User: Here is the target, a FeoA family protein from Candidatus Colimorpha enterica: MTRKMSELKPGQSGRVTELHNTGDIRRRLLDLGFTPGSVVRCIGKSPLGDPTAFSVKGTVIAVRRADSEKITVAAEERKDNYR

And here is the starting nanobody: QVQLQESGGGLVQPGGSLRLSCAASGRISSDAMTSWFRQAPGKEREFVAVAFRLDGDKFYADSVQGRFTVSRDDAKNTVYLQMNSLKPEDTAVYYCAIIDFDGRQGAIAYWGQGTQVTVSS

Backbone model:
């Protein structure tokens, strides 16, 4: 089951499947590690509600909803990280 | 802008405990989050724990849930990671990070230098 990266709540993880972002923001997101197959974890959001912090490839990146909603992830619906 | 100093690492036997400290110098905003990451030899750096400064909400990686606890001393501007029931798999350099939102998109963490934790018999 896939969903938008913007739908991950704090503590939830997903594996990136597609990026529908275009232009410079797409290139920057790919360079930062939001590539198909990468696991991302939502860490928390700004007190103002946007942007949201995600952990990816050992770094922490703030991404605005306008951009994170264009990234799809295969959400992990259970705590099943030992398999 | 902010300097972070981890301490408390060392060599410990399996089943043992350590407490890591992350002392921050400089001003940390009230909405900043404090996080712990670790990097084992040959692996990517991985998330361990995060705490919000305001409300004390905490999240832990599944691999450490129930064994590690984050706490803080606001008067000393210091965050702690209590690590219990340590396993050889916990061997890593542990990093403290401050995650400070300033309205910008991109890399937003300030990192410490890391402290080595080695769990071996």
């Amino acid at each position: 089951m896939t969903r938008k990266m913007s739908e991950l709540k704090p503590g939830q993880s997903g594996r990136v499947t597609e990026l529908h972002n275009t232009g410079d923001i797409r290139r920057r997101l790919l360079d930062l590690g939001f590539t198909p197959g990468s696991v991302v974890r939502c860490i928390g959001k700004s007190p103002l509600g946007d942007p949201t912090a995600f952990s990816v490839k050992g770094t922490v990146i703030a991404v605005r909803r306008a951009d994170s909603e264009k990234i799809t992830v295969a959400a992990e619906e259970r705590k099943d990280n030992y398999r | 802008q902010v300097q972070l100093q981890e301490s408390g690492g060392g060599l410990v036997q399996p089943g043992g405990s350590l407490r890591l400290s992350c002392a921050a110098s400089g001003r940390i905003s009230s909405d900043a989050m404090t996080s712990w990451f670790r990097q084992a030899p040959g692996k990517e750096r991985e998330f361990v724990a995060v705490a919000f400064r305001l409300d004390g909400d905490k999240f832990y990686a599944d691999s450490v849930q129930g064994r590690f606890t984050v706490s803080r001393d606001d008067a000393k501007n210091t965050v702690y990671l209590q690590m219990n029931s340590l396993k050889p798999e916990d061997t890593a350099v542990y990093y403290c990070a401050i995650i400070d939102f300033d309205g910008r998109q991109g890399a937003i963490a300030y990192w410490g230098q890391g402290t080595q934790v080695t769990v071996s018999s």

Where does it sit?

Expert: It covers target strands bearing Ile43, Gly44, Ala53, Val60 and Ala62, plus loop residues such as Pro10, Pro47 and Pro51. Both its CDR loops and its framework take part. Numbering is sequential along each chain, with no antibody scheme. All structures and outcomes here are computed predictions, plausible but untested by experiment.

User: Assess whether M33L+F52R damages binding to the target.

Expert: It doesn't; predicted binding improves, and this becomes the parent sequence. In CDR1, Leu33 keeps methionine's contact with target Gly44 and adds Ile43. In CDR2, Arg52 trades phenylalanine's packing on Gly44 for a hydrogen bond to the target's Lys45 backbone. Either mutation could be responsible, and the gain comes despite CDR3 losing contacts with target Val63 and Arg64.

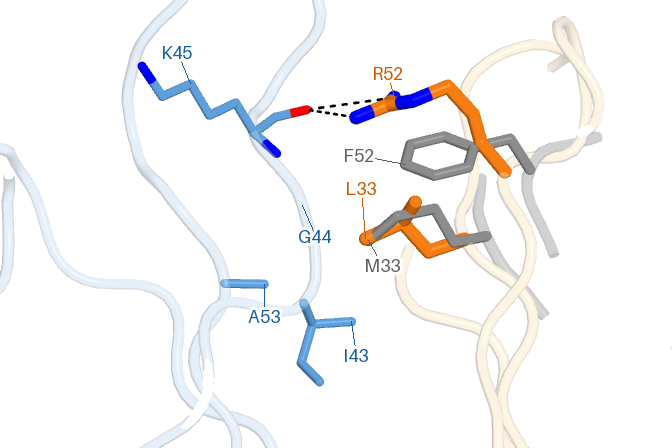
M33L+F52R beside target Ile43, Gly44 and Lys45, with old side chains gray, new ones orange and target residues blue. Here and below, any dashes link polar atoms that lie close in one sampled model; the description keeps to bonds found in a majority of the models.

User: Would the R52Y+G103L+Q105L variant bind less well than the parent sequence?

Expert: Yes, it is predicted to bind far less well. Arg52's backbone bond may be lost, while in CDR3 greasy leucines replace Gly103 and Gln105, which only graze target Leu48 and Arg64. No reliable pose emerges, so the cause is unclear.

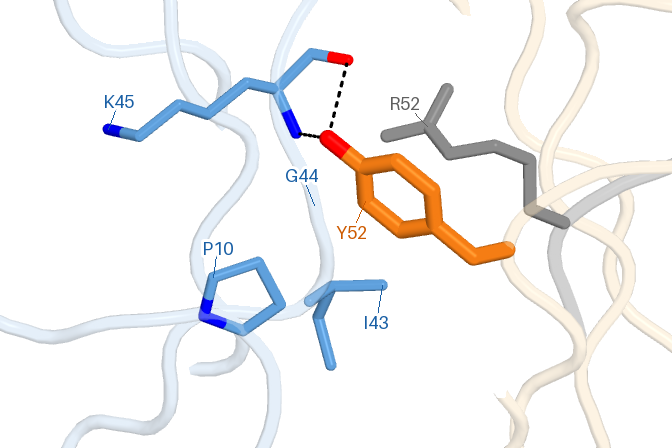
R52Y near target Ile43, Gly44 and Lys45.

User: What happens to binding if we go with D31E?

Expert: Nothing really; the prediction is roughly unchanged, so Asp31 stays. Both acidic side chains rest against target Pro47 from CDR1, and the extra length seems to add nothing.

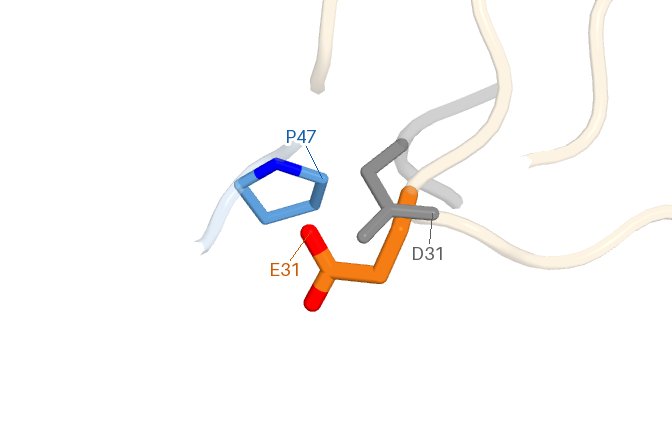
D31E beside target Pro47.

User: Is binding worse or better with L33S+R104A+I108S?

Expert: Much worse in the model, with no dependable pose. Serine probably cannot replace Leu33's packing on target Ile43 and Gly44. Arg104 and Ile108 make no steady target contact in the parent sequence, but they could support CDR3, so the blame cannot be assigned.

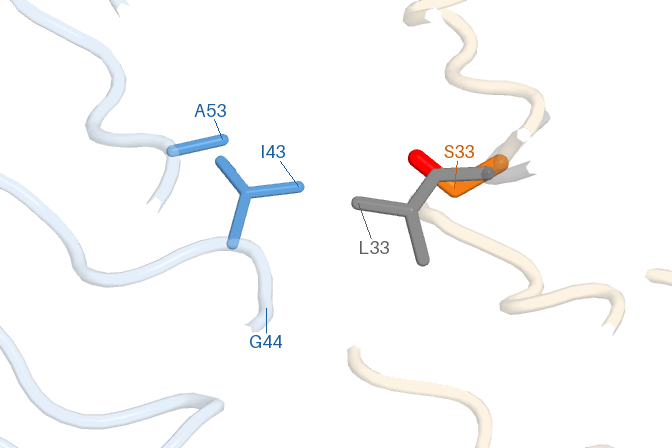
L33S near target Ile43, Gly44 and Ala53.

User: Assess whether F101L damages binding.

Expert: It does; predicted binding suffers. Phe101 in CDR3 lies across target Lys45, Ser46, Pro47, Pro51 and Ala53, and leucine misses both prolines. The pose shifts, gaining backbone bonds to target Ala62 but losing the bond from framework Arg45 to target Gly58. A broad aromatic ring probably fits this proline-lined patch better.

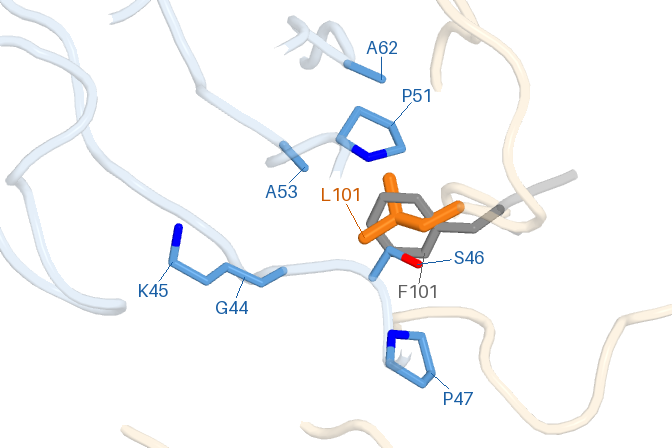
F101L among target Lys45, Ser46, Pro47, Pro51 and Ala53.

User: Would I99V+Q105S bind less well than the parent sequence?

Expert: Yes, less well, by prediction. Val99 in CDR3 touches target Val60 just as isoleucine does. Ser105 goes from glutamine's glancing contact to hydrogen bonds with target Asp67 and the Arg64 backbone. However, the pose moves and binder Leu33 leaves target Ile43, which may cost more than the new bonds return.

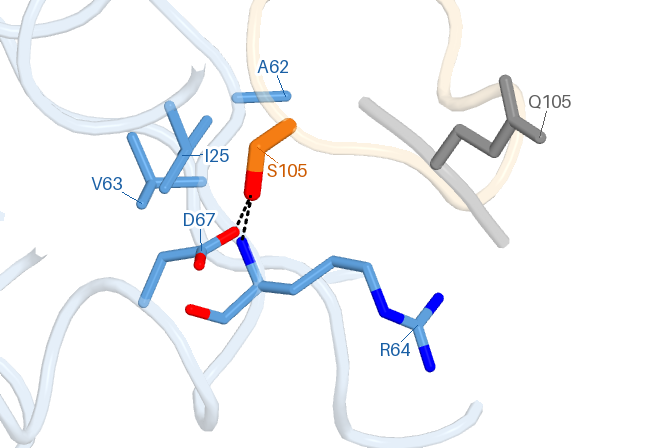
Q105S near target Val63, Arg64 and Asp67, with the old binder laid onto the new pose.

User: What happens if we go with I99V+R104A+A109T?

Expert: Predicted binding improves, and this is the new parent sequence. Val99 still meets target Val60, position 104 still has no steady partner, and Thr109 now brushes Val60. These small CDR3 differences do not explain the gain or single out one mutation.

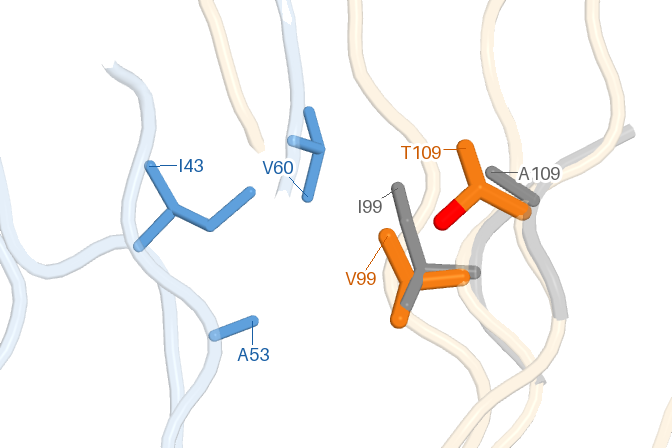
I99V and A109T near target Ile43, Ala53 and Val60.

User: Is binding worse or better with F101I+T109M?

Expert: Far worse, as modelled, and the pose is uncertain. Isoleucine removes the ring that covers target Pro47 and Pro51, a likely cost given the F101L result. Methionine also adds bulk where Thr109 skims target Val60, and may contribute.

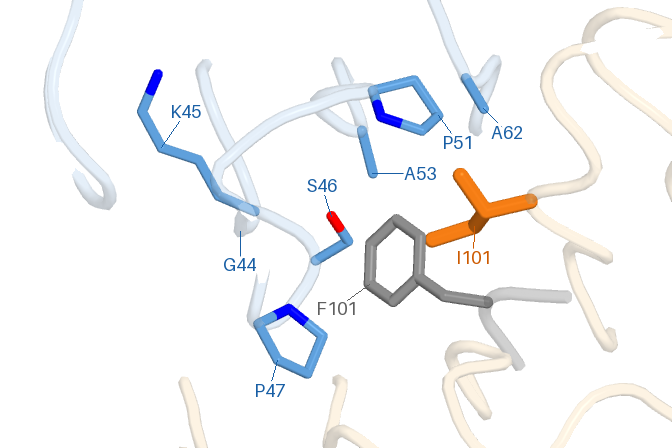
F101I near target Lys45, Pro47 and Pro51.

User: Assess whether L33S+F101I+G106T damages binding.

Expert: It does; predicted binding falls sharply. No trustworthy pose remains. The variant shrinks both Leu33, which covers target Ile43 and Gly44, and Phe101, which covers the proline loop. It also puts a branched side chain at Gly106, near target Pro51 and Arg64. Any of these could hurt.

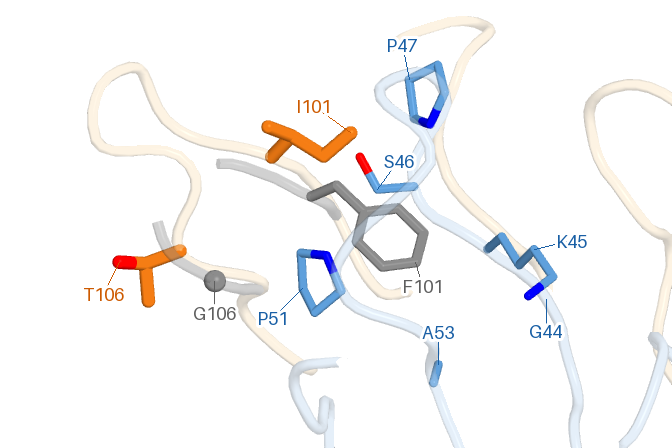
F101I and G106T near target Pro47 and Pro51, with the variant laid onto the earlier pose.

User: Would V50M+R52E+T109Q bind less well than the parent sequence?

Expert: Yes, the model expects much weaker binding and cannot place the nanobody with confidence. Longer side chains replace CDR2's Val50, against target Ile43, and Thr109, beside target Val60. Glutamate reverses the charge at 52 and cannot donate arginine's bond to the target backbone. Their effects cannot be separated.

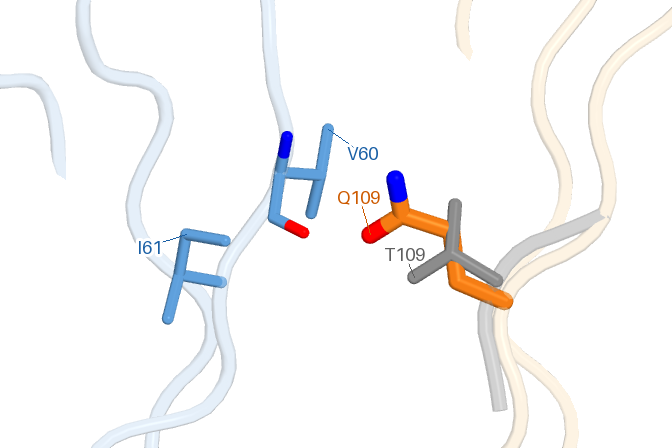
T109Q near target Val60 and Ile61, with the variant laid onto the earlier pose.

User: What happens with Q105S alone?

Expert: Predicted binding gets much weaker. Serine again packs against target Val63 and bonds to Arg64 and Asp67, and again the pose shifts. Framework Phe37 moves from target Ser55 to Thr59, and framework Phe47 loses target Arg41. The new bonds seem to come at the expense of a better overall fit.

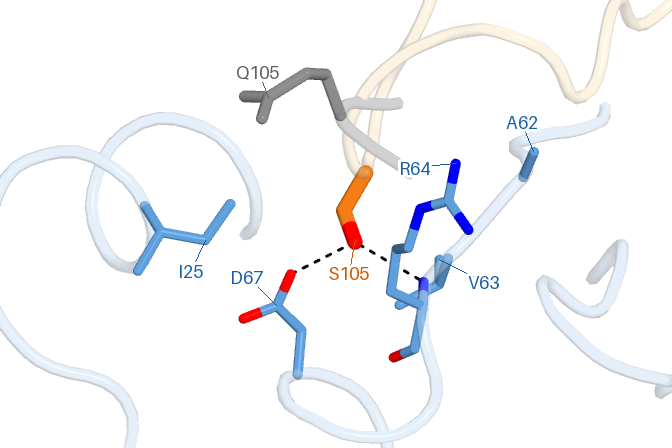
Q105S beside target Val63, Arg64 and Asp67, with the old binder laid onto the new pose.

User: Is binding worse or better with V50I?

Expert: Far worse, the model predicts. Both side chains pack against target Ile43, so the contacts do not explain it. There may simply be no room for an extra carbon.

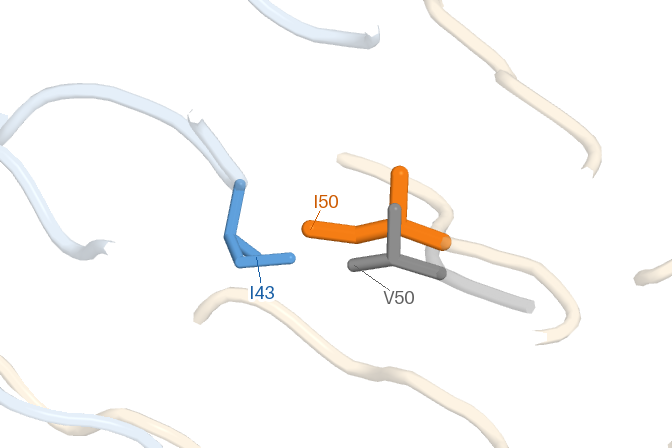
V50I beside target Ile43.

User: Assess whether G106V damages binding.

Expert: It does, and the predicted loss is large. Gly106 lightly touches target Pro51 and Arg64, whereas valine holds no steady contact, although binder Phe37 picks up target Thr59. CDR3 may need glycine's small size or backbone freedom here.

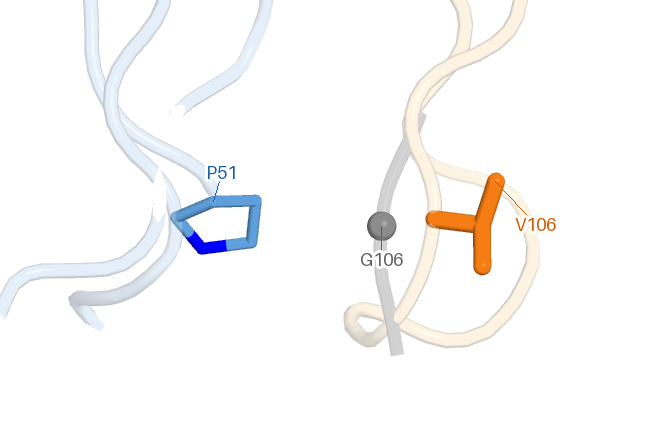
G106V near target Pro51.

User: Would D31T+Q105S bind less well than the parent sequence?

Expert: Yes, far less well in the prediction. Thr31 keeps aspartate's contact with target Pro47. Ser105 bonds to target Arg64 and Asp67, with the same shift and lost framework contacts as Q105S alone, so serine is probably enough to explain the drop.

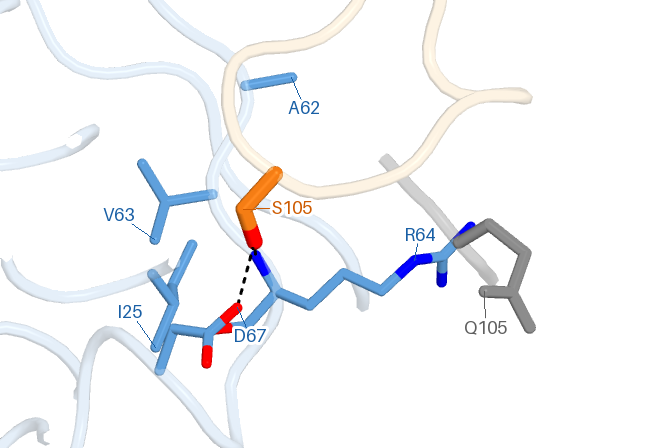
Q105S with target Val63, Arg64 and Asp67, the old binder laid onto the new pose.

User: What happens if we go with V50I+F101N?

Expert: Modelled binding gets much weaker, and no convincing pose is found. V50I, against target Ile43, is already costly alone. Small, polar asparagine is probably a poor substitute for Phe101 on the target's prolines, though this variant cannot show that separately.

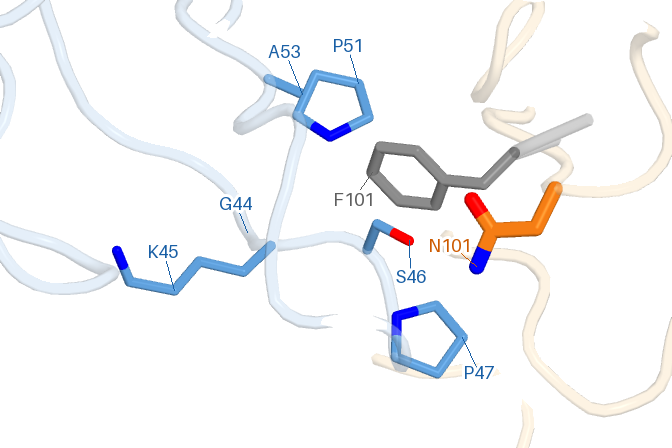
F101N near target Pro47 and Pro51, with the variant laid onto the earlier pose.

User: Is binding worse or better with D31P+F59G?

Expert: Worse, by prediction. Pro31 lets go of target Pro47, and glycine leaves only a faint contact where CDR2's Phe59 covers target Pro10 and Gly11. Binder Phe47 and Thr109 gain packing while Arg45 and Trp111 lose some. Uncovering either target proline could account for the result.

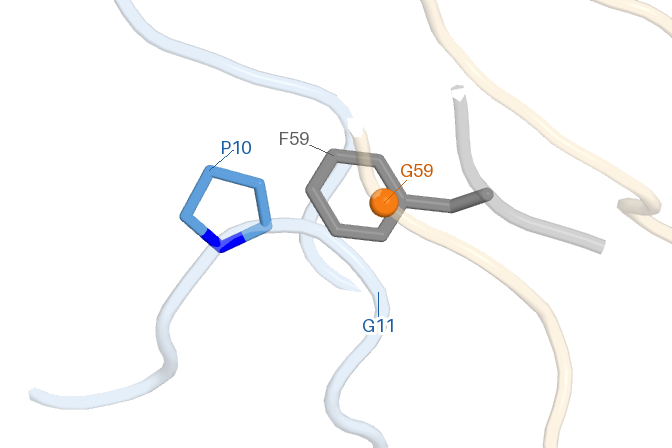
F59G beside target Pro10 and Gly11.

User: Assess whether R52Q damages binding.

Expert: It doesn't; predicted binding improves greatly, and this becomes the parent sequence. The hydrogen bond from position 52 moves from the backbone of target Lys45 to that of Ile43, a residue already gripped by binder Leu33, Phe47 and Val50. The shorter, neutral amide may fit the strand better and avoid placing positive charge near Lys45.

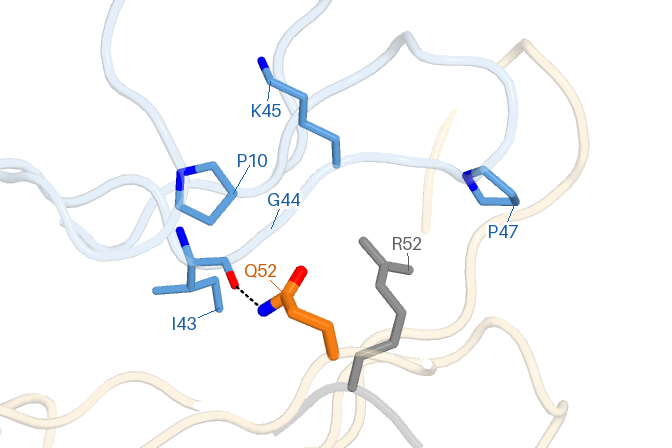
R52Q near target Ile43, Gly44 and Lys45.

User: Would L33Y bind less well than the parent sequence?

Expert: Yes, it is expected to bind far less well. Tyrosine keeps leucine's contacts with target Ile43 and Gly44 and reaches Pro10 too, but binder Gln52 loses its bond to Ile43. The large ring probably crowds out that bond.

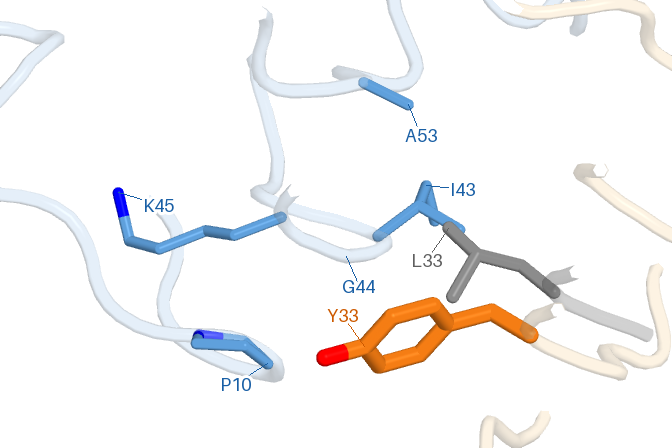
L33Y beside target Pro10, Ile43 and Gly44.

User: What happens if we go with F59S+G106S+T109N?

Expert: Predicted binding gets much weaker. Ser59 gives up the ring's packing on target Pro10 and Gly11, and Ser106 loses glycine's light touch on target Pro51. Asn109 gains a bond to the target's Val60 backbone, but binder Gln52 loses its bond to Ile43 and rests on Gly44. No single mutation can be blamed.

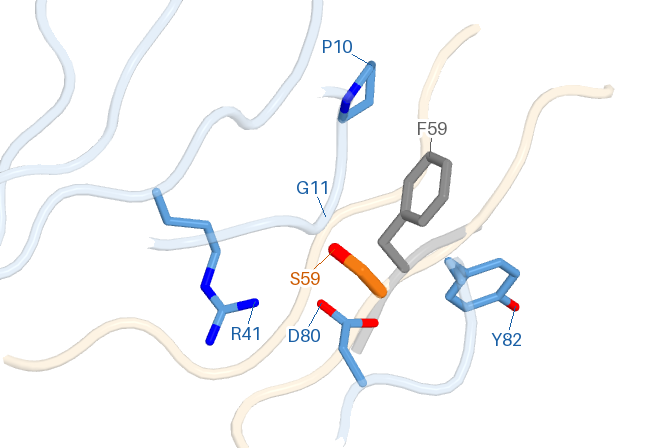
F59S near target Pro10, Gly11 and Arg41.

User: Which design comes out best?

Expert: The R52Q variant, which is predicted to bind far better than the start, with a confidently modelled interface. Relative to the start, it carries M33L+F52Q+I99V+R104A+A109T.

Its sequence is: QVQLQESGGGLVQPGGSLRLSCAASGRISSDALTSWFRQAPGKEREFVAVAQRLDGDKFYADSVQGRFTVSRDDAKNTVYLQMNSLKPEDTAVYYCAIVDFDGAQGAITYWGQGTQVTVSS

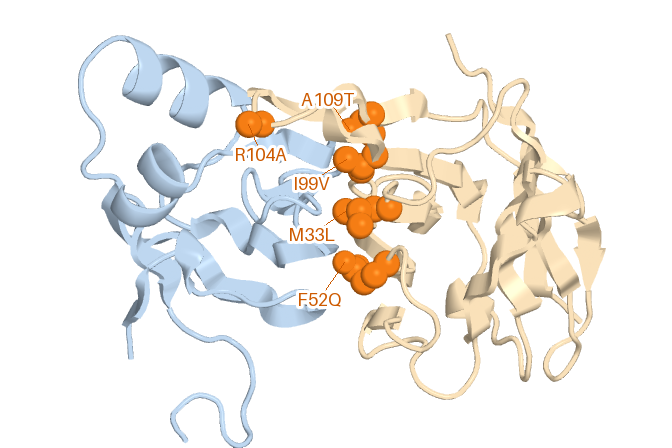
The final complex, with the target pale blue, the binder pale orange and side chains that differ from the start as orange spheres.

User: What does this target want from a binder?

Expert: The predictions favor closely fitted nonpolar packing around target Ile43 and Gly44, from binder Leu33, Val50 and Phe47, with neutral Gln52 bonding to the strand's backbone. They favor an aromatic ring at binder 101, across target Pro47 and Pro51, and probably another at 59, over Pro10 and Gly11. In the framework, Phe37 and Trp111 cover target Val60 and Arg45 bonds to the Gly58 backbone, though no variant tests these. Binder position 31 accepts either acidic residue.

They argue against tyrosine at binder 33, isoleucine at 50, smaller side chains at 101, replacing Gly106, and serine at 105. Added contacts are best avoided when they shift the pose or displace the bond from Gln52 to target Ile43.